The target was a DUF222 domain-containing protein from Mycolicibacterium thermoresistibile.

Target sequence: MDSNISGPEPSGAPSARAQWAAVLDELEAAEAALLRAPVHSLSGPQLLELIRRLEILERRTRAHQQRLLGRLVAESVAGSVAGSVGKALRISPAEAHRRITEARGLAS

Starting minibinder sequence: SEKEALRELFLRVLNIYVAVMKMSPGVSPETVEEAERLAKEAETDPEAAEKLVDIIAKAILSPGVAERLRRSFREIFLA

A model of the two together, with the target as the first chain:
């Protein structure tokens, strides 16, 4: 049996974690470039496309955040996950609670 | 597979840059058309993906950003 699929490779080859981090960094860079596109030279249809892409980016970011919150909630034994989330994200405790409740619904 | 997921995400990066090229006044229509063709071919052809990385790098990226993108391509498609 080939057990080399255990996590990190100790050699110089990039780990799976490093590869994901690199691609996510590239995705962020590309999305930032899109956000910096020269809007003053865009046609009406091009402006609508940019607005649509920004909406999609926002929705994808929030969906990913909700999946991460769901995992965090599932790994918690008990206690005030809302407090930790509120502090980390710099949002109100009420908002943190709302997001956690939504994430629990998605996880079930 | 994990490698296929990484490649799919990287191709999304390339498609976003093609959209940036389409909005960039300094990029010729011929270059944009070639980039769009390569973006479609890249779904099944790593050679097309490599050519697309080169076109994007030359058209809209600084040397440092371009080198990082090329390195990521090599790690995902050639390693």

All structures and binding outcomes described here were predicted by computation, and none was measured.

## Variant 1: L69F

L69, on helix 4 of the binder, lay against the target's E26. Mutating it to phenylalanine was computed to be favorable, and this variant became the template for further mutations. The new ring only grazed E26, but the binder's F10, on helix 1, now reached that glutamate. The benefit may therefore have been indirect, with the larger side chain adjusting how the two helices met the target.

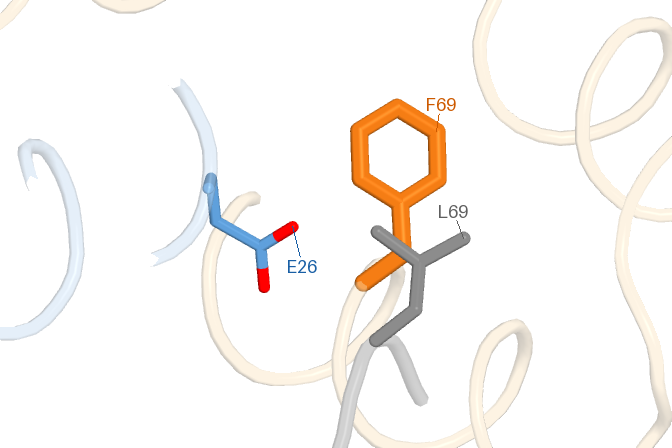
L69F beside target E26, with the old side chain in gray, the new one in orange and the target in blue. Here and below, any dashes link polar atoms that lie close in one sampled model; the text goes by what most predictions agree on, which may be fewer bonds.

## Variant 2: Y17R

The binder's Y17 rested on target A30. With arginine in its place, the design ranked lower, and the template was kept. R17 still reached A30, but target E26 lost both its contact with binder F10 and its hydrogen bond from binder S72. A flexible, charged side chain was probably a poorer cover for alanine than a flat ring.

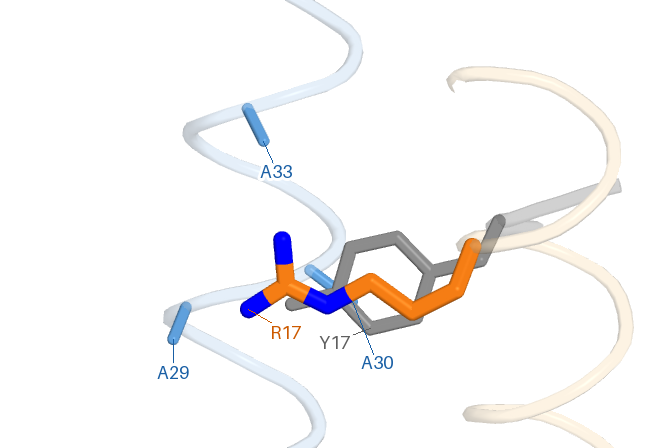
Y17R opposite target A29, A30 and A33.

## Variant 3: L9W/R12I/A19L

All three mutations fell on helix 1. Binder L9 had touched target W20, V23 and H64, R12 had leaned on target R60, and A19 had scarcely reached target L34 and R53. Predicted affinity increased, and all three were carried forward.

W9 kept the leucine's partners and added target L27, T61 and L68, spanning two helical stretches of the target. I12 settled against target H64, and L19 against target R53. The indole plausibly filled a groove that leucine had left partly empty, and removing R12 may have eased repulsion from R60, although the individual contributions could not be separated.

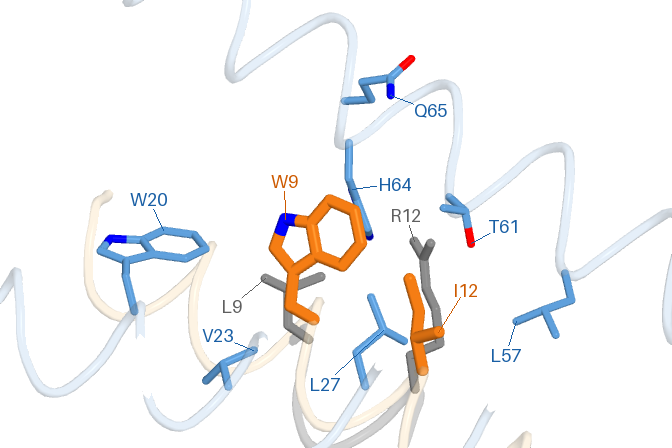
L9W and R12I among target W20, V23, L27, T61 and H64.

## Variant 4: R68Y/S72Y

Both binder residues engaged target E26, R68 through a salt bridge and S72 through a hydrogen bond. Turning them into tyrosines brought a large predicted loss. The binder could no longer be placed reliably on the target, so there were no new contacts to interpret. Removing the glutamate's charge partner while crowding two rings around it was a likely cause.

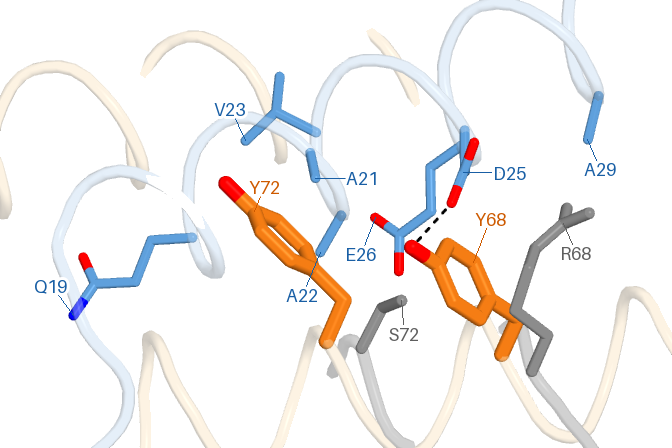
R68Y and S72Y with target A22, V23, D25 and E26.

## Variant 5: F69W

The template's F69, in only marginal contact with target E26, was enlarged to tryptophan. This variant ranked far lower, and its binding mode was uncertain. Since phenylalanine had improved on leucine, the position seemed to have a limit of size or shape, beyond which a ring might disturb the binder's own helix packing.

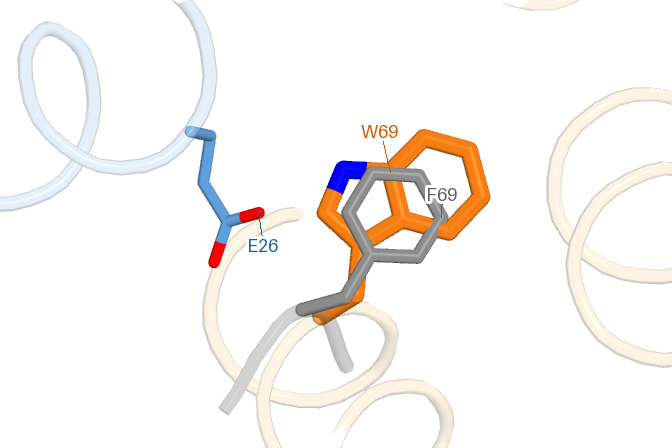
F69W next to target E26.

## Variant 6: A5I/I16L/I76E

In the template, A5 touched target W20, I16 sat among target A30, L34 and L57, and I76 covered target V23. The combination was computed to be unfavorable. I5 stayed on W20, L16 let go of L34, and E76 touched target Q19 as well as V23. Binder F10 also came away from target E26. A carboxylate against valine or a looser fit at position 16 could each have contributed.

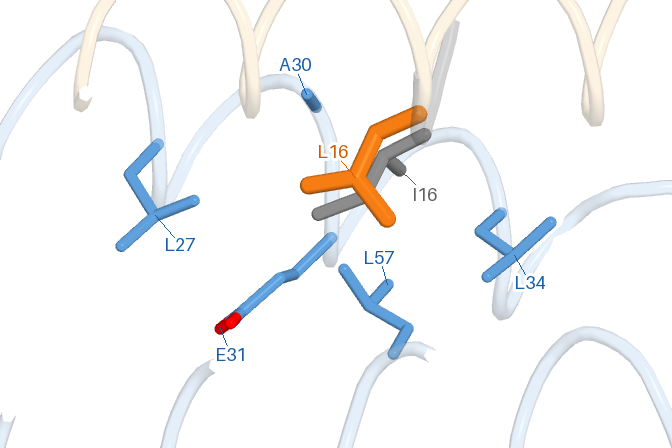
I16L surrounded by target L27, A30, E31, L34 and L57.

## Variant 7: E2F/E8D/F10L

Binder E2 had hydrogen-bonded to target W20 and paired with target R71. Binder E8 had touched target H64 and paired with target R67, while F10 lay on target E26. With the three mutations, predicted affinity decreased.

F2 contacted target A16 and W20, D8 kept H64, and L10 touched target V23 and E26. However, both salt bridges and the hydrogen bond to W20 were gone, as was a backbone hydrogen bond between binder E75 and target Q19. The added nonpolar contacts apparently did not repay those polar losses.

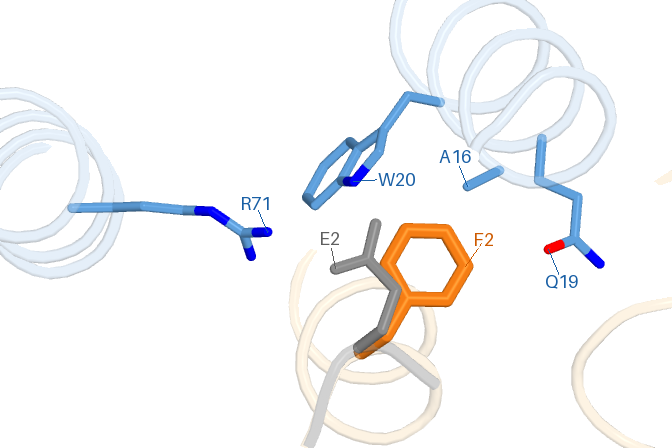
E2F near target A16, Q19, W20 and R71.

## Variant 8: E75G

Binder E75 made a backbone hydrogen bond with target Q19. Glycine there left the ranking essentially unchanged and was not adopted. The bond survived, which suggested that the glutamate side chain added little to the interface.

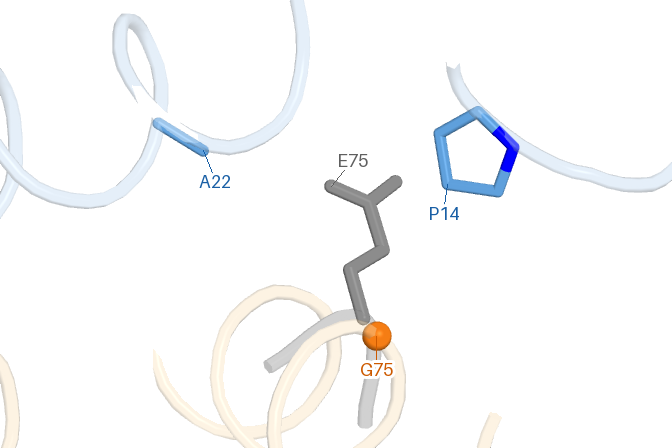
E75G with target P14 and A22.

## Variant 9: I16V

Binder I16, nestled against target A30, L34 and L57, was shortened to valine. Predicted affinity held steady, and the template kept its isoleucine. V16 reached the same partners, and binder L19 picked up target L50, so the extra methyl group appeared dispensable.

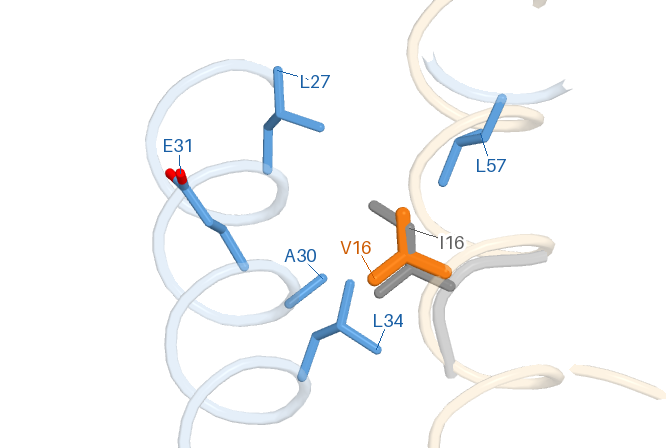
I16V facing target A30, L34 and L57.

## Variant 10: L6E/I12R

Binder L6 lay against target Q19 and W20, and I12 against target H64. This pair of mutations was computed to be strongly unfavorable, and no dependable arrangement of the complex emerged. Earlier designs had accommodated R12, so suspicion fell more on burying a charge at position 6. Still, arginine might have fitted less well once W9 was present, and neither mutation was tried alone.

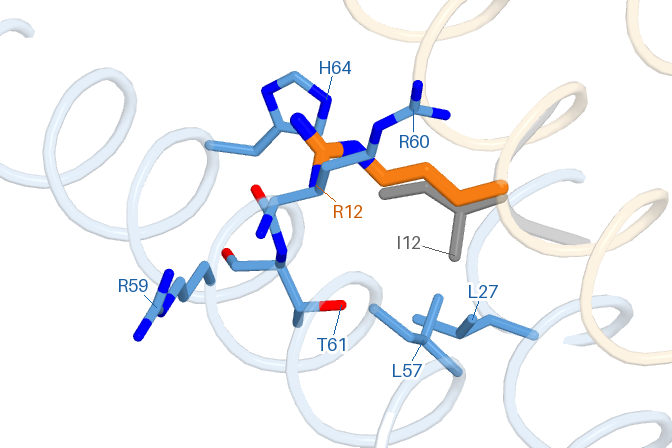
I12R, with the variant overlaid on the earlier design's pose, near target L27, R60, T61 and H64.

## Variant 11: V13Y/A79L

Binder V13 sat against target E26 and L27, whereas the terminal A79 only brushed target Q19. The result was a large predicted loss, with the binder's position left unresolved. V13 lay in the middle of the interface, where there was probably no room for tyrosine, although an effect of A79L could not be excluded.

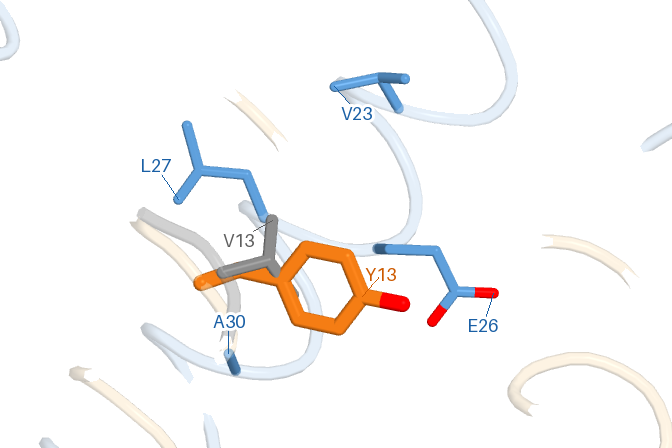
V13Y with target V23, E26, L27 and A30.

## Variant 12: E43L

E43, on the binder's helix 2, formed a salt bridge with target R60. The leucine variant ranked about level with the template, which was retained. L43 found no lasting partner on the target, implying that this ion pair was worth little, as is common for salt bridges exposed to water.

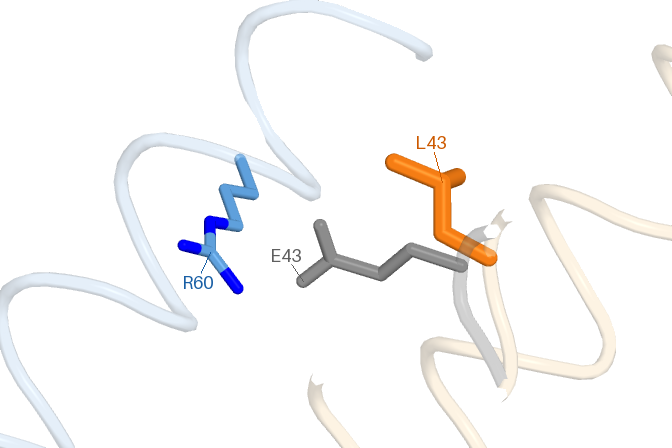
E43L across from target R60.

## Variant 13: W9L/V20E/K22R

Binder W9 contacted target W20, V23, L27, T61, H64 and L68, and V20 covered target A33 and L34. Binder K22 paired with target E49 while sitting close to the like-charged target R53. Predicted affinity decreased sharply.

L9 retained only W20 and V23, E20 lost L34, and R22 behaved much like the lysine. New contacts from binder L19 to target L34 and L50 did not compensate. Emptying the tryptophan's groove and putting a charge on a nonpolar patch were both likely contributors.

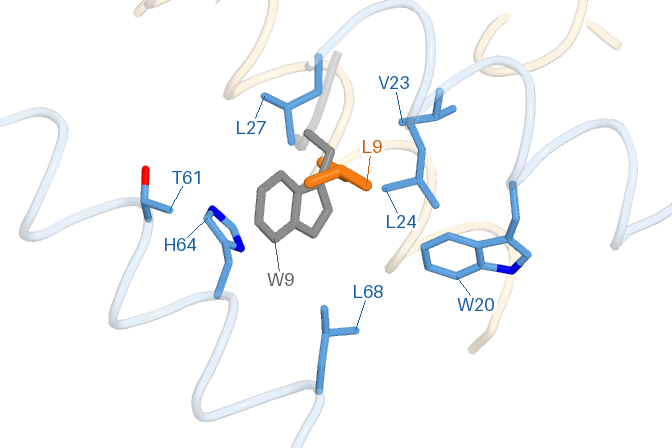
W9L amid target W20, V23, L27, T61, H64 and L68.

## Variant 14: M23W

Binder M23, at the end of helix 1, touched target L34, A37 and L50. Tryptophan was computed to be neutral and was not kept. It met target L42 and L50, while binder W9 lost touch with target L68. This end of the interface seemed to have room for bulk without rewarding it.

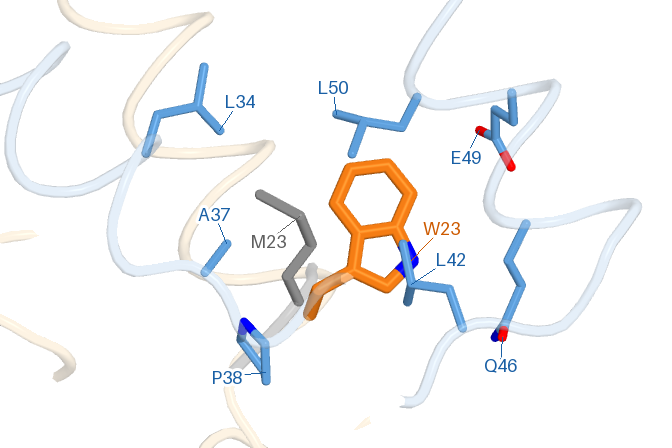
M23W near target L34, A37, L42 and L50.

## Variant 15: I16V/M23P/E43K

Binder I16 had contacted target A30, L34 and L57, M23 had met target L34, A37 and L50, and E43 had paired with target R60. There was no appreciable predicted gain or loss, so the template stood.

V16 kept its partners, P23 shifted to target P38 and L42, and K43 made no stable contact. Binder L19 gained target L50, while binder K22 lost its salt bridge to target E49. This agreed with the tolerance that all three mutated positions had shown singly.

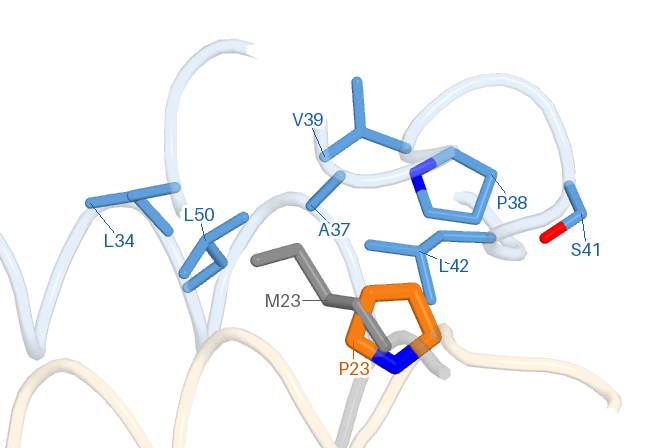
M23P beside target A37, P38, L42 and L50.

## Variant 16: L19N/M23N

Binder L19 lay along target R53, and M23 against target L34, A37 and L50. With asparagine at both positions, the design ranked lower. N19 stayed on R53 and added a hydrogen bond to it, but N23 only skimmed target P38, L42 and L50, and the salt bridge from binder K22 to target E49 disappeared. That bridge had been lost harmlessly in variant 15, so reduced nonpolar contact was the likelier explanation.

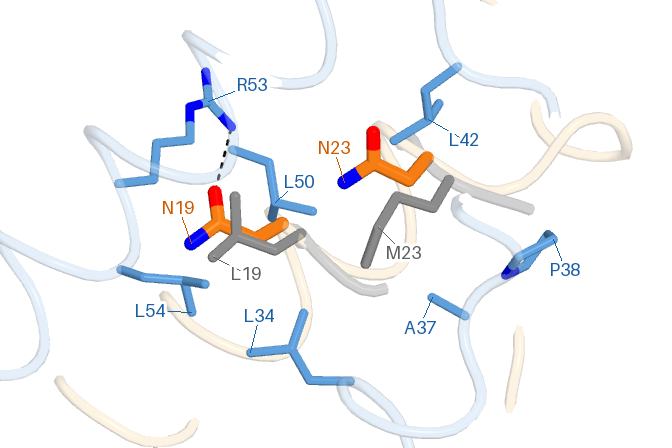
L19N and M23N with target L34, P38, L42, L50 and R53.

## Variant 17: E2S/F69W

Binder E2 engaged target W20 and R71, while F69 just reached target E26. The double mutation was computed to be highly unfavorable and gave no trustworthy placement of the binder. F69W had done the same alone and was probably sufficient here, leaving the effect of E2S unknown.

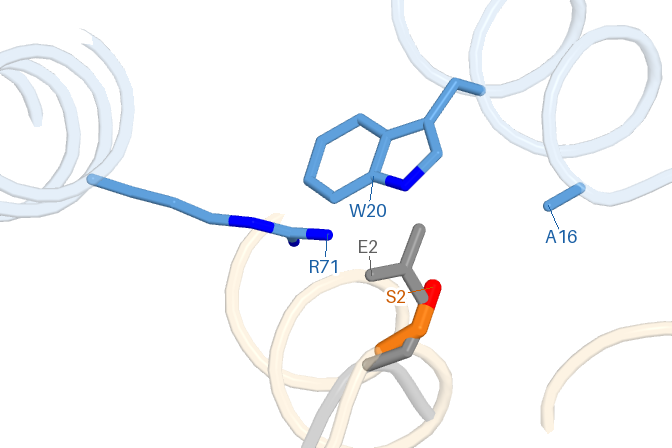
E2S with target A16, W20 and R71.

## Variant 18: I16K/S72T

Binder I16 occupied the patch formed by target A30, L34 and L57, and S72 hydrogen-bonded to target E26. The pair produced a predicted gain and became the new template.

K16 kept A30 and L34 and formed a salt bridge with target E31. T72 gave up the hydrogen bond but fitted against target A22, V23 and E26. Binder I12, N15 and L19 also gained contacts with target L27, L57 and L54, respectively. Lysine plausibly suited the site because its aliphatic stem covered the nonpolar patch while its amine reached the neighboring acid, and threonine offered an extra methyl group for packing. Either mutation, or both, could have been responsible.

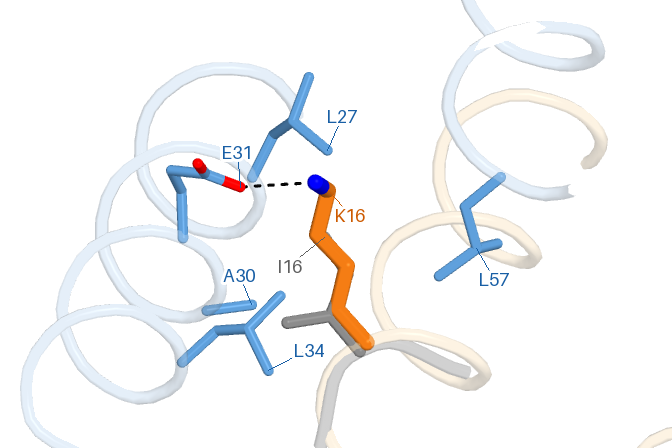
I16K among target A30, E31, L34 and L57.

## Variant 19: A5P

Binder A5 rested on target W20. Proline left predicted affinity about the same and was not carried forward. P5 still touched W20, although binder E2 lost its hydrogen bond to that residue and binder T72 lost target V23. Proline was probably tolerated because it sat near the start of the helix, where it disrupts the backbone least.

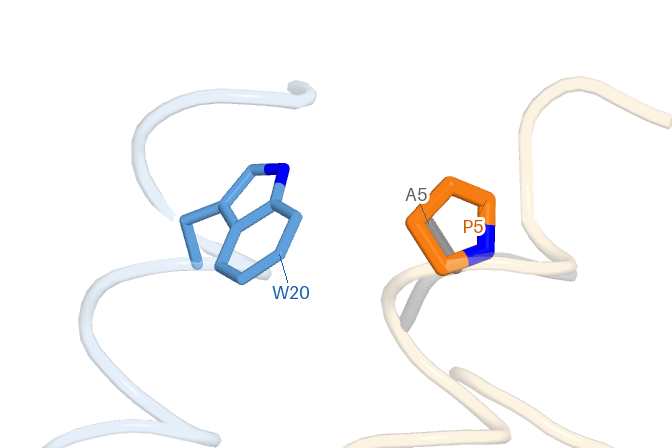
A5P against target W20.

## The final design

Variant 18 was the best design overall. It carried L9W/R12I/I16K/A19L/L69F/S72T and ranked far higher than the starting design, with a confidently predicted interface.

Final sequence: SEKEALREWFLIVLNKYVLVMKMSPGVSPETVEEAERLAKEAETDPEAAEKLVDIIAKAILSPGVAERFRRTFREIFLA

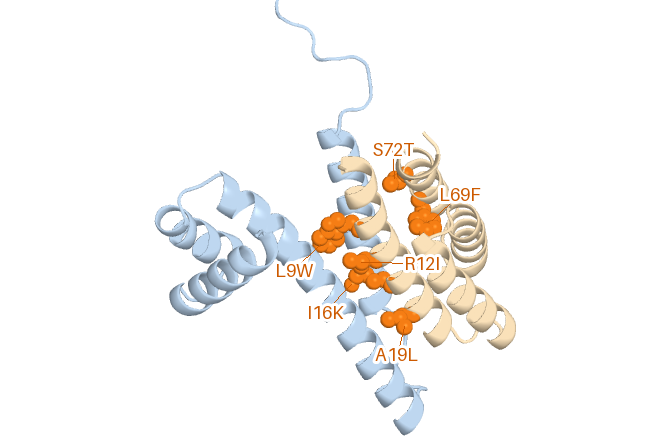
The final complex, with the target in pale blue, the binder in pale orange and the side chains that differ from the start as orange spheres.

## What the target wanted from a binder

The predictions favored a largely nonpolar face on binder helix 1, laid along two helical stretches of the target. In the best design, W9 filled the space between target W20, L27, H64 and L68, supported by binder L6, I12, a compact V13 and the ring of Y17. Binder L19 and V20 continued that face, and position 23 accepted methionine, tryptophan or proline. On helix 4, phenylalanine was preferred at 69, with a small residue at 72 and I76 covering target V23.

Around this core, the favored design matched the target's polar groups: binder K16 with target E31, binder R68 with target E26, and binder E2 with the indole of target W20. The side chains at binder positions 43 and 75 appeared dispensable.

The clearest things to avoid were tryptophan at binder position 69 and, less severely, arginine at 17, since each was tested alone. Combined mutations also argued against tyrosines at 13, 68 and 72, acids at the nonpolar positions 6, 20 and 76, asparagines at 19 and 23, shrinking W9, and giving up the glutamates at 2 and 8. Overall, the predictions favored bulk where there seemed to be room for it, and charge where a partner lay within reach.